A phenylalanine near the C-terminus of the target, a bacterial DUF4279 domain-containing protein, marked one end of the binding site. From it, a strand with an exposed backbone edge led toward a patch of leucines.

The target sequence was: MTQQKNVAGHVYTVELRFSGDQLEPSEVSSRLNLQPSREFSSSQNQLVMRTRRPYWAYNGQGEIGFQPEWACLEDGLEFLLKGLRPRKAEVIALALQFDGLWWCGHFQASFDGGPTLSPKLLTELGSYEISLSIDNYFNDE

The starting minibinder, 71 residues long, was: GPRLEVRQRSDARITVASDPARNEFAFSAESPDGERVTVVLHLHRPPRPTTTTIRLDLGAGQWIELRATLD

Predicted structure:
Amino acid sequence: MTQQKNVAGHVYTVELRFSGDQLEPSEVSSRLNLQPSREFSSSQNQLVMRTRRPYWAYNGQGEIGFQPEWACLEDGLEFLLKGLRPRKAEVIALALQFDGLWWCGHFQASFDGGPTLSPKLLTELGSYEISLSIDNYFNDE
Amino acid sequence: GPRLEVRQRSDARITVASDPARNEFAFSAESPDGERVTVVLHLHRPPRPTTTTIRLDLGAGQWIELRATLD
């Protein structure tokens, strides 16, 4: 099986997300010394007059080389992991406390195909004890 | 409805759970030494039957391939 890169008709997004009823995004930012790309707090529930689960999400925004969308899923996940490696112990600690997810989007215009994930990448993702989730969206043309 | 085909050349123990109402598959593979890969696939409203293919390269000539179709 060969690695696939820059395959037309496939665009990806990558994100680490923590969620939980007791999660305070500012506390996660402080613990990781890292600013989120998106967040939602319990105080915002009062402002929107409905209940959503608080969350903290990081997609690498703010780092040199950041891309909002990736042509290769593995490149996006590797970029994300590069920013997280210095904080790995605390990321794992957060994953024990909250619901953690490697949250990926896959936007597919091709009728077939998709990502290939290498053994090095799979081992590293797994070492955080966080599940990989891929949301797959299809376009007709 | 949603269908998942799993092909492999590995000694991993595979489990799959599906939720057809949500077009979702939860896949797990566990190696004999206890290493685990968990992938959740959520397929969103294709305009026609379309397949997404995910290849997990496990090294040492081992691999797992997930082919998920929503029609």
């Amino acid at each position: 099986m060969t690695q696939q890169k820059n395959v037309a008709g496939h665009v990806y997004t990558v994100e680490l997300r923590f969620s939980g009823d007791q999660l305070e995004p500012s506390e996660v930012s402080s613990r990781l010394n890292l600013q989120p790309s998106r967040e939602f707090s319990s105080s915002q529930n009062q402002l929107v007059m409905r209940t959503r689960r608080p969350y903290w999400a990081y997609n690498g925004q703010g780092e040199i080389g950041f891309q909002p969308e990736w042509a290769c899923l593995e490149d996006g996940l590797e970029f994300l992991l590069k920013g997280l490696r210095p904080r790995k112990a605390e990321v794992i600690a957060l994953a024990l406390q909250f619901d953690g997810l490697w949250w990926c989007g896959h936007f597919q215009a091709s009728f077939d195909g998709g990502p290939t994930l290498s053994p090095k990448l799979l081992t590293e993702l797994g070492s955080y004890e966080i599940s990989l989730s891929i949301d797959n969206y299809f376009n007709d043309e | 409805g949603p269908r998942l085909e799993v092909r492999q050349r590995s000694d991993a123990r595979i489990t799959v759970a599906s939720d057809p109402a949500r077009n979702e598959f939860a896949f797990s593979a566990e190696s004999p030494d206890g290493e685990r890969v968990t992938v959740v696939l959520h397929l969103h409203r294709p305009p026609r039957p379309t397949t997404t293919t995910i290849r997990l390269d496990l090294g040492a000539g081992q691999w797992i391939e997930l082919r998920a179709t929503l029609d």

All structures were predicted, and every effect on binding was estimated by scoring the modelled interface, not by measurement.

Binder strand 4 paired with target L132 to N136, and binder strand 5 followed target F111 to L117. The loop joining these strands passed over that phenylalanine, F138. Each design was made from the best so far, the incumbent, and compared with it. Mutations were all in the binder, and residues numbered above 100 belonged to the target.

H44→F, in the connecting loop, lowered predicted affinity. The histidine had lain against target D135, N136 and Y137. Phenylalanine kept the backbone hydrogen bond to N136 but no longer packed against that residue. A nonpolar ring may have been a poorer neighbor for the aspartate and asparagine.

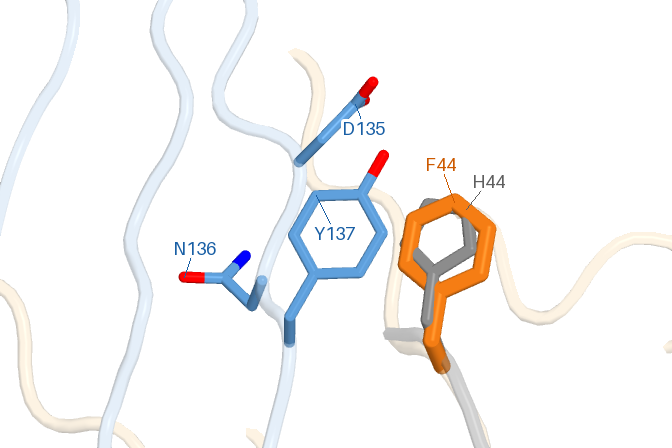
H44→F beside target D135, N136 and Y137, with the old side chain gray, the new one orange and target residues blue. Throughout, dashed lines are the polar contacts of just the one model drawn; some don't hold up in repeat predictions, and the text doesn't count them.

With E35→G and V40→T in strand 4 and L56→E in strand 5, computed binding went down sharply. No reliable complex was predicted. E35 had only grazed target T123, whereas V40 had paired with L132 and I134, and L56 had rested on L117 and L122. A charge among those leucines was a plausible cause, though it was not isolated.

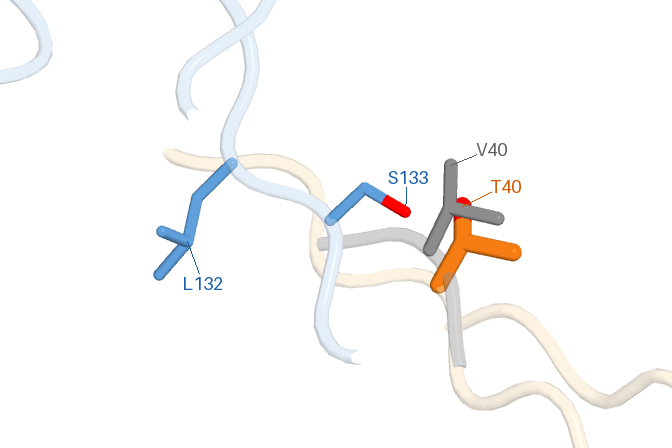
V40→T with target L132 and S133.

L58→I, in strand 5, scored below the incumbent. Both isomers made only glancing contact with target P119 and L122, and binder R48 gained a contact with F111. The contacts did not explain the decline.

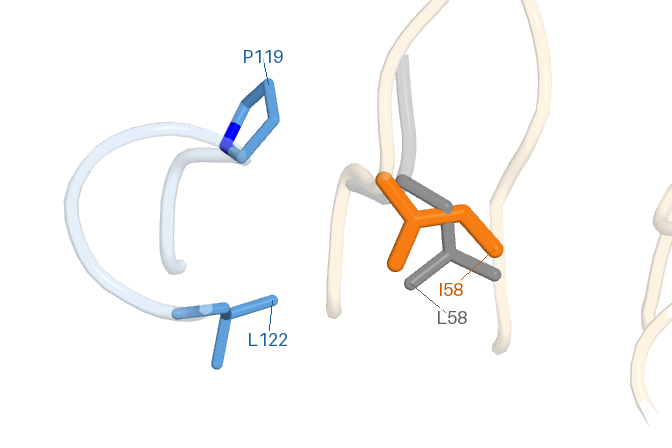
L58→I with target P119 and L122.

H42→N, in strand 4, was predicted to be neutral. Asparagine preserved the backbone bonds to target I134 and N136 and added a hydrogen bond to D135. The position seemed to work mainly through its backbone, and H42 was retained.

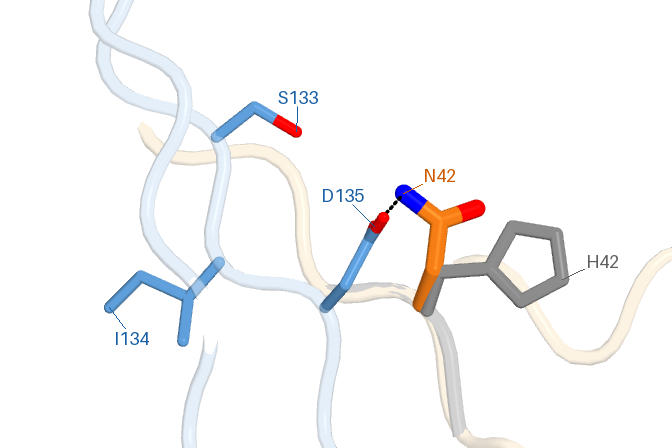
H42→N with target S133, I134 and D135.

The design combining R55→A and L56→F with R67→K in strand 6 was inferior by the score. Alanine kept the arginine's backbone bonds to target P115 and L117. F56 touched L122 but lost L117, and K67 gave up a marginal contact with D112. Binder T38 also lost its packing on S131, and T51 its backbone bond to F111. The rigid ring may have fitted the leucine patch poorly, but the three effects could not be separated.

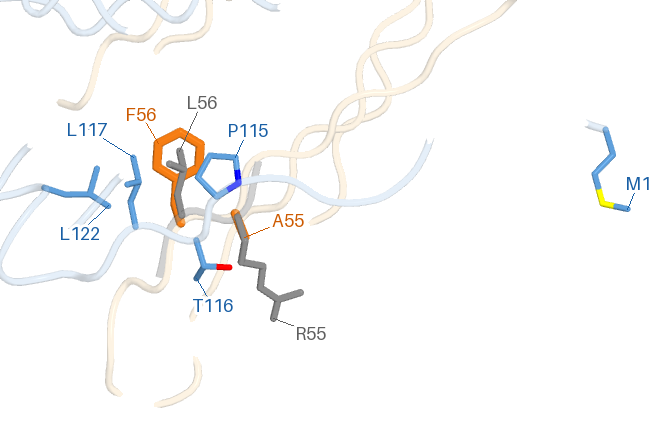
R55→A and L56→F with target P115, T116, L117 and L122.

Together, H42→E, H44→A and L58→V scored far below the incumbent, and the binder could not be placed with confidence. Both histidines had contacted target D135, while L58 had been peripheral. Putting a carboxylate beside D135 while removing the ring that lay on Y137 might have accounted for the loss.

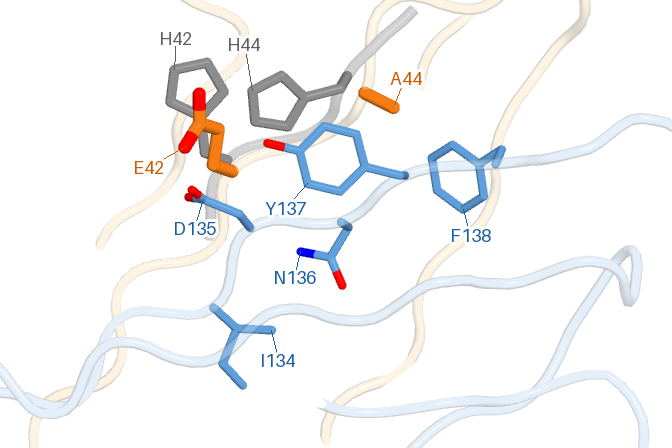
H42→E and H44→A, laid onto the incumbent's pose, with target I134 to F138.

Predicted affinity was lower for P47→R, T50→L and L56→F. In the loop, arginine barely reached target D140, on which proline had rested. In strand 5, L50 kept F138 but exchanged F111 for S110, and neighboring T51 lost its backbone bond to F111. This time F56 retained both target leucines, so the cost may have arisen around F111 instead.

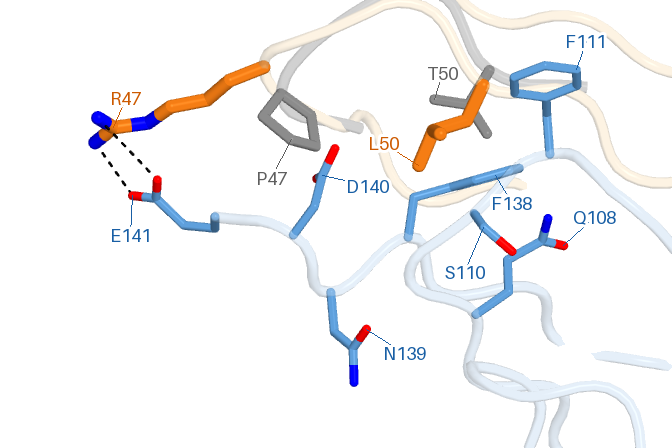
T50→L and P47→R with target S110, F111, F138 and D140.

L56→V alone was predicted to be strongly deleterious. Leucine had bridged target L117 and L122, and with valine no dependable binding mode emerged. Valine is also hydrophobic but is shorter and branches nearer the backbone, which suggested that the patch required a particular reach and shape.

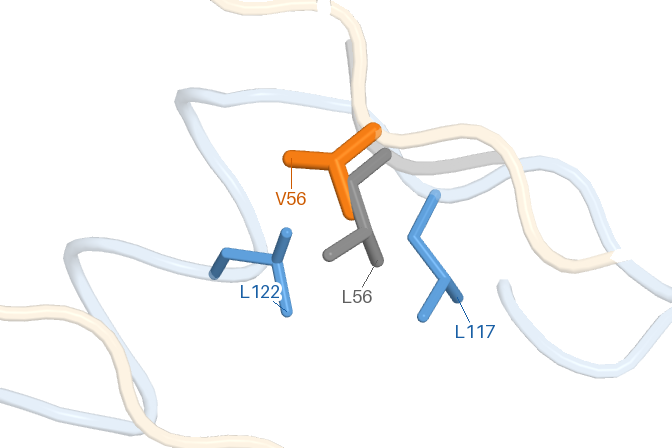
L56→V with target L117 and L122.

Computed binding went down with V37→R in strand 4. Arginine kept the valine's contact with target L122 and added a hydrogen bond to T123, while binder H44 lost contact with D135. The new bond perhaps failed to repay the cost of holding a charge beside a nonpolar surface.

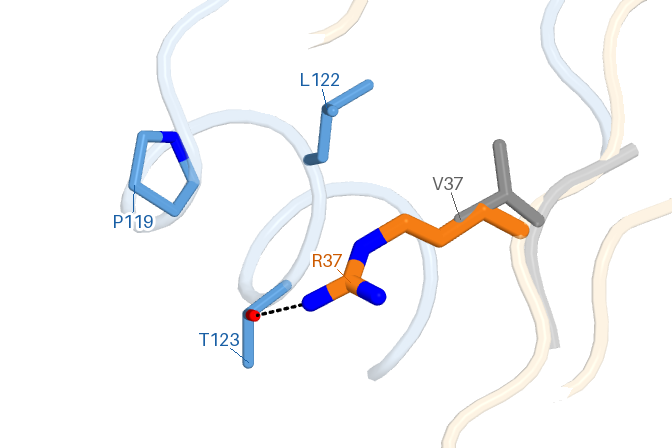
V37→R with target P119, L122 and T123.

A design bearing V40→R, H44→R and I54→D was far inferior by the score and yielded no trustworthy complex. V40 had lain on target S133, H44 on D135 to Y137, and I54 of strand 5 between P115 and I134. Burying aspartate between nonpolar residues was a likely penalty, although either arginine could have contributed.

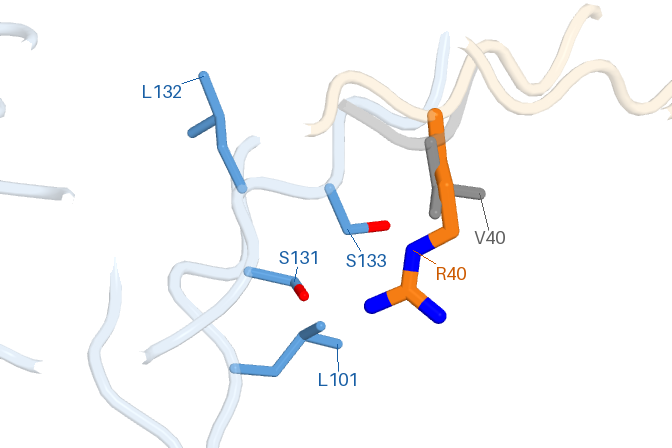
V40→R, laid onto the incumbent's pose, with target L101, S131, L132 and S133.

H44→R, P46→A and T51→D jointly lowered predicted affinity. R44 formed a salt bridge with target D135, but A46 lost the proline's contact with F138, and D51 lost the backbone bond to F111. Binder T50 and T53 also let go of F111 and G113, respectively. Loosening along strand 5 apparently outweighed the new charge pair.

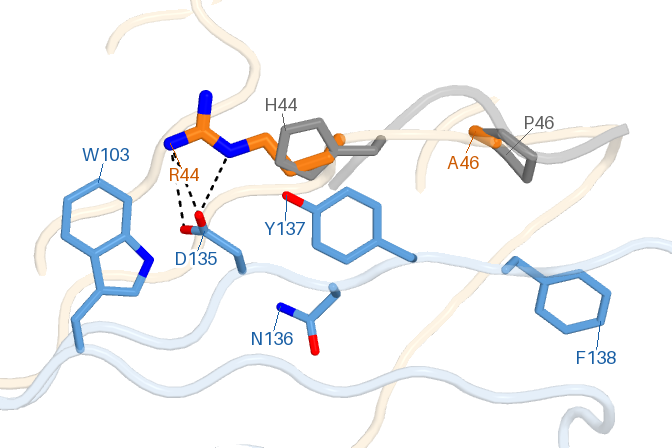
H44→R and P46→A with target W103 and D135 to F138.

T51→S scored level with the incumbent and was not kept. Serine maintained the backbone-mediated bonds to target Q108 and F111 and added a hydrogen bond to D112. Neither that bond nor the threonine's methyl group appeared to matter much.

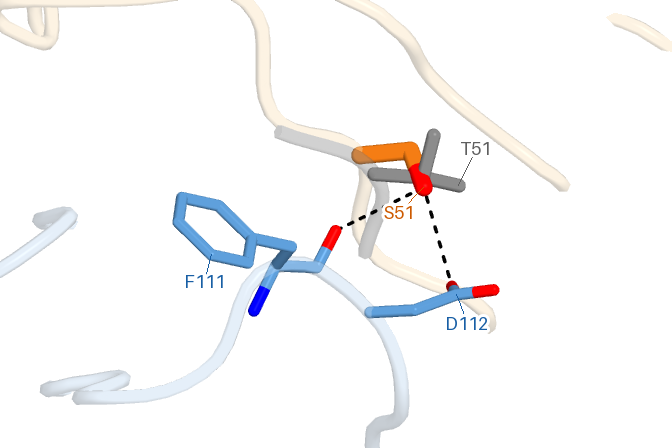
T51→S with target F111 and D112.

With T50→Y, predicted affinity was much higher, and this design became the incumbent. Threonine had touched target F111 and F138. Tyrosine kept both, extended to N136 and hydrogen-bonded to its backbone. An aromatic ring with a polar tip probably suited a site that offered phenylalanines beside an available backbone group, a bond that the earlier leucine could not have made. The gain came even though binder T51 and T53 lost backbone bonds to F111 and G113.

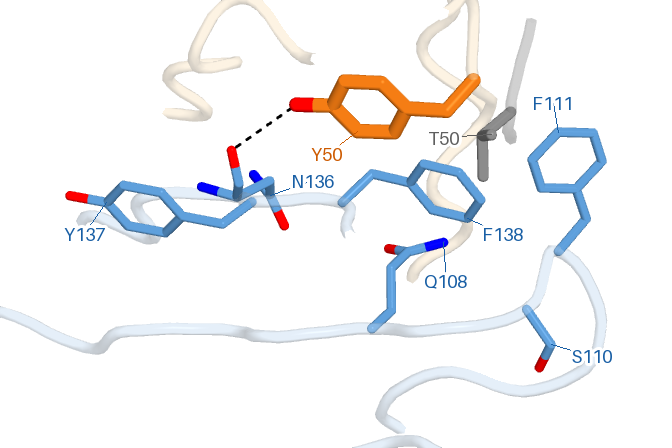
T50→Y with target F111, N136, Y137 and F138.

On this background, V40→Y, L41→S and L56→W sent computed binding far down. Y40 preserved the strand pairing and added contact with target S131. S41 traded the leucine's packing on I134 for a hydrogen bond to N136, and W56 touched L122 but not L117. Poorer hydrophobic packing on both strands was a reasonable explanation, though no single mutation could be blamed.

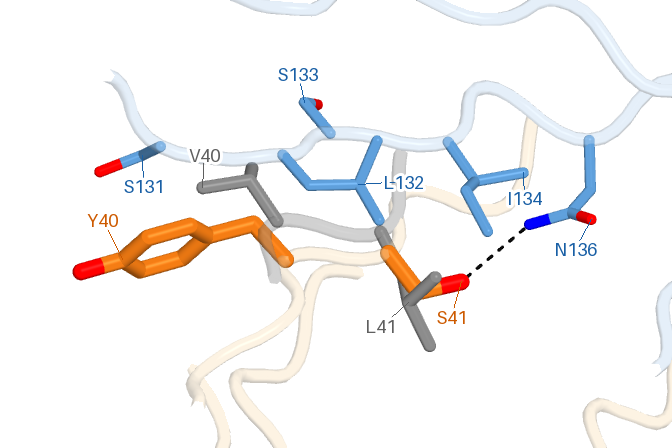
V40→Y and L41→S with target S131, S133, I134 and N136.

P46→A, now on its own, scored above the incumbent and was carried forward. Like proline, alanine lay against target F138, a contact it had lacked in the earlier triple mutant. Binder Y50 ceased to pack on N136. The contacts offered no clear reason for the gain, although removing the proline ring may have let the loop relax.

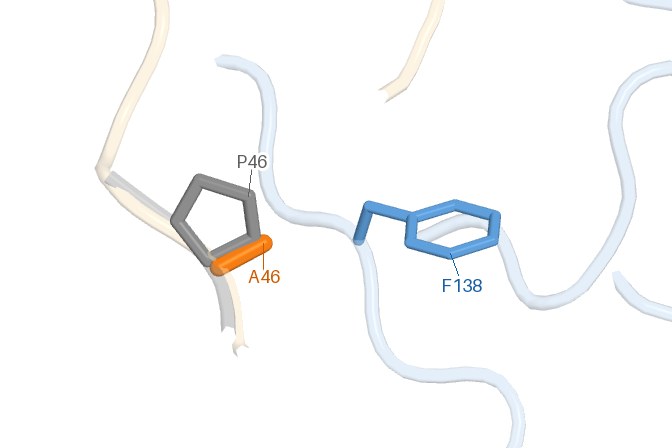
P46→A with target F138.

S31→T, in strand 3, left computed binding about the same and was set aside. Serine had made no steady contact, and threonine only brushed target T123. Nearby, binder D33 gained a hydrogen bond to T123 and E35 met S127, without evident benefit.

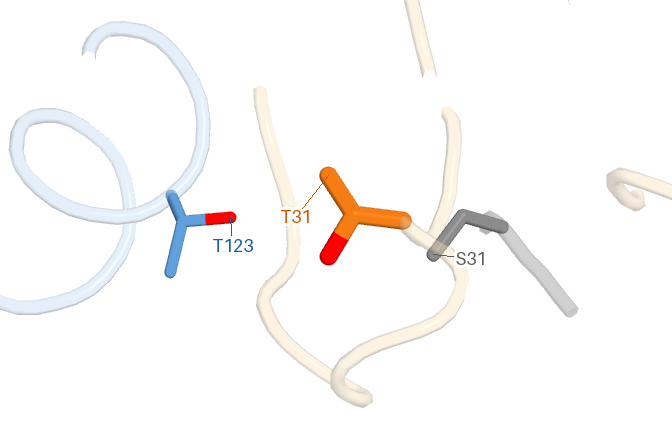
S31→T with target T123.

The loop mutation A60→D was predicted to be neutral, so the incumbent stood. Neither side chain engaged the target, and the loss of contact between binder V37 and target L122 carried no apparent cost.

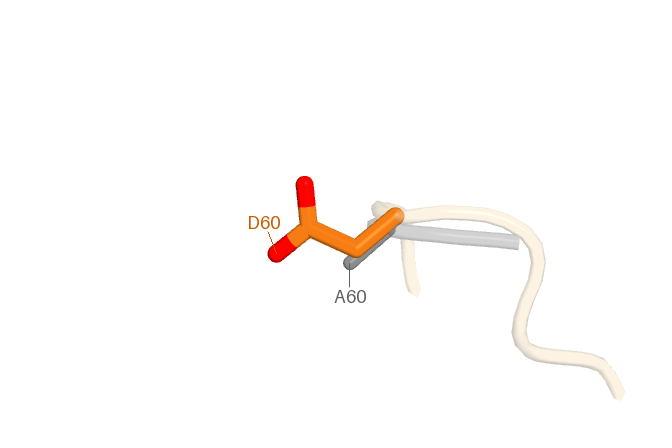
A60→D, with no target residue close enough to be drawn.

Combining F27→V in strand 3 with S31→T and A60→D gave a design superior by the score, and all three were kept. T31 now packed against target L122, while positions 27 and 60 still made no steady contact. Binder D33 and E35 engaged T123 and S127, and T51 recovered its backbone bond to F111, although T52 lost hydrogen bonds to H106 and N136. The smaller residue at 27 may have let the sheet settle against the target helix, but it was never examined alone.

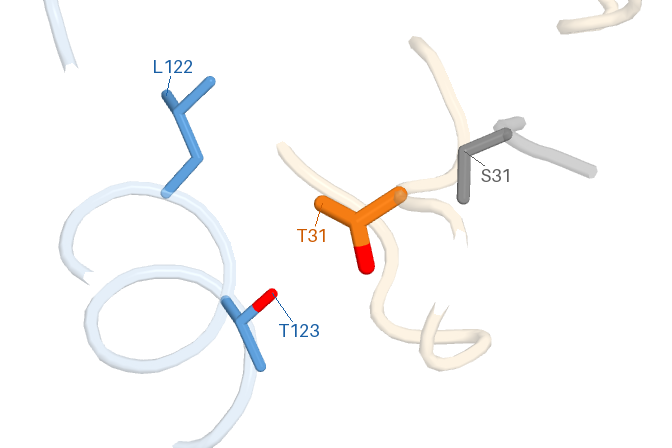
S31→T with target L122 and T123.

Predicted affinity was essentially unchanged by T52→V in strand 5, and threonine stayed. The similarly shaped valine still lay against target N136 but could not hydrogen-bond to Q108. Binder D33, E35 and V37 also lost contacts with the target helix. Shape seemed to count for more here than the hydroxyl did.

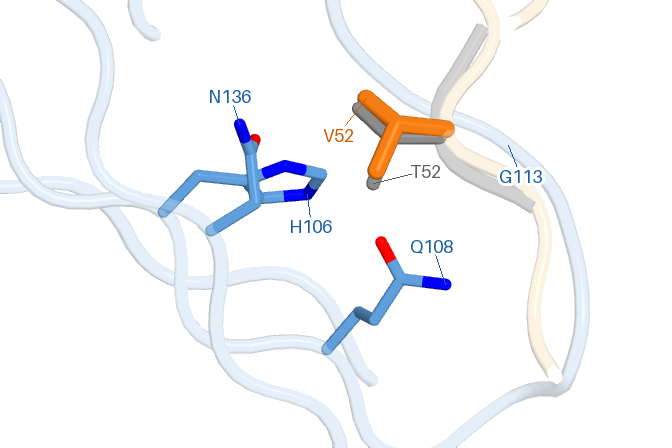
T52→V with target H106, Q108, G113 and N136.

The best design overall carried F27→V, S31→T, P46→A, T50→Y and A60→D. It scored far above the start, and its interface was predicted with confidence.

Its sequence was: GPRLEVRQRSDARITVASDPARNEFAVSAETPDGERVTVVLHLHRAPRPYTTTIRLDLGDGQWIELRATLD

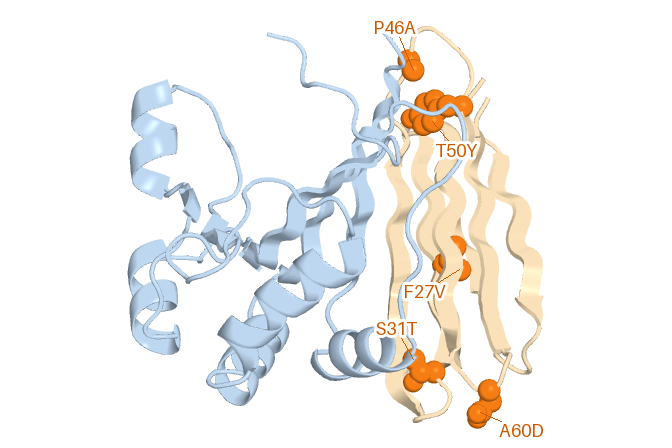
The final complex, with the target pale blue, the binder pale orange and side chains that differ from the start as orange spheres.

The predictions favored a binder that paired its backbone with two stretches of the target: T38, V40, H42 and H44 along target L132 to N136, and T51, T53, R55 and D57 along target F111 to L117. Within this frame, the clearest side-chain preferences were tyrosine at 50, touching F111 and F138 while bonding to the N136 backbone, and leucine at 56, spanning L117 and L122. Histidine was preferred to phenylalanine at 44, valine to arginine at 37 and, with Y50 present, alanine to proline at 46. Evidence from combined mutations also supported keeping nonpolar L41 and I54 against target I134 and P115, and adopting V27, T31 and D60 as a set.

Conservative replacements were tolerated at binder positions 42, 51 and 52, and an added hydrogen bond or salt bridge did not by itself ensure higher predicted affinity. The predictions disfavored shortening L56 and, less certainly because other mutations were present, putting an aromatic ring at 56 or an acidic side chain at 54 or 56.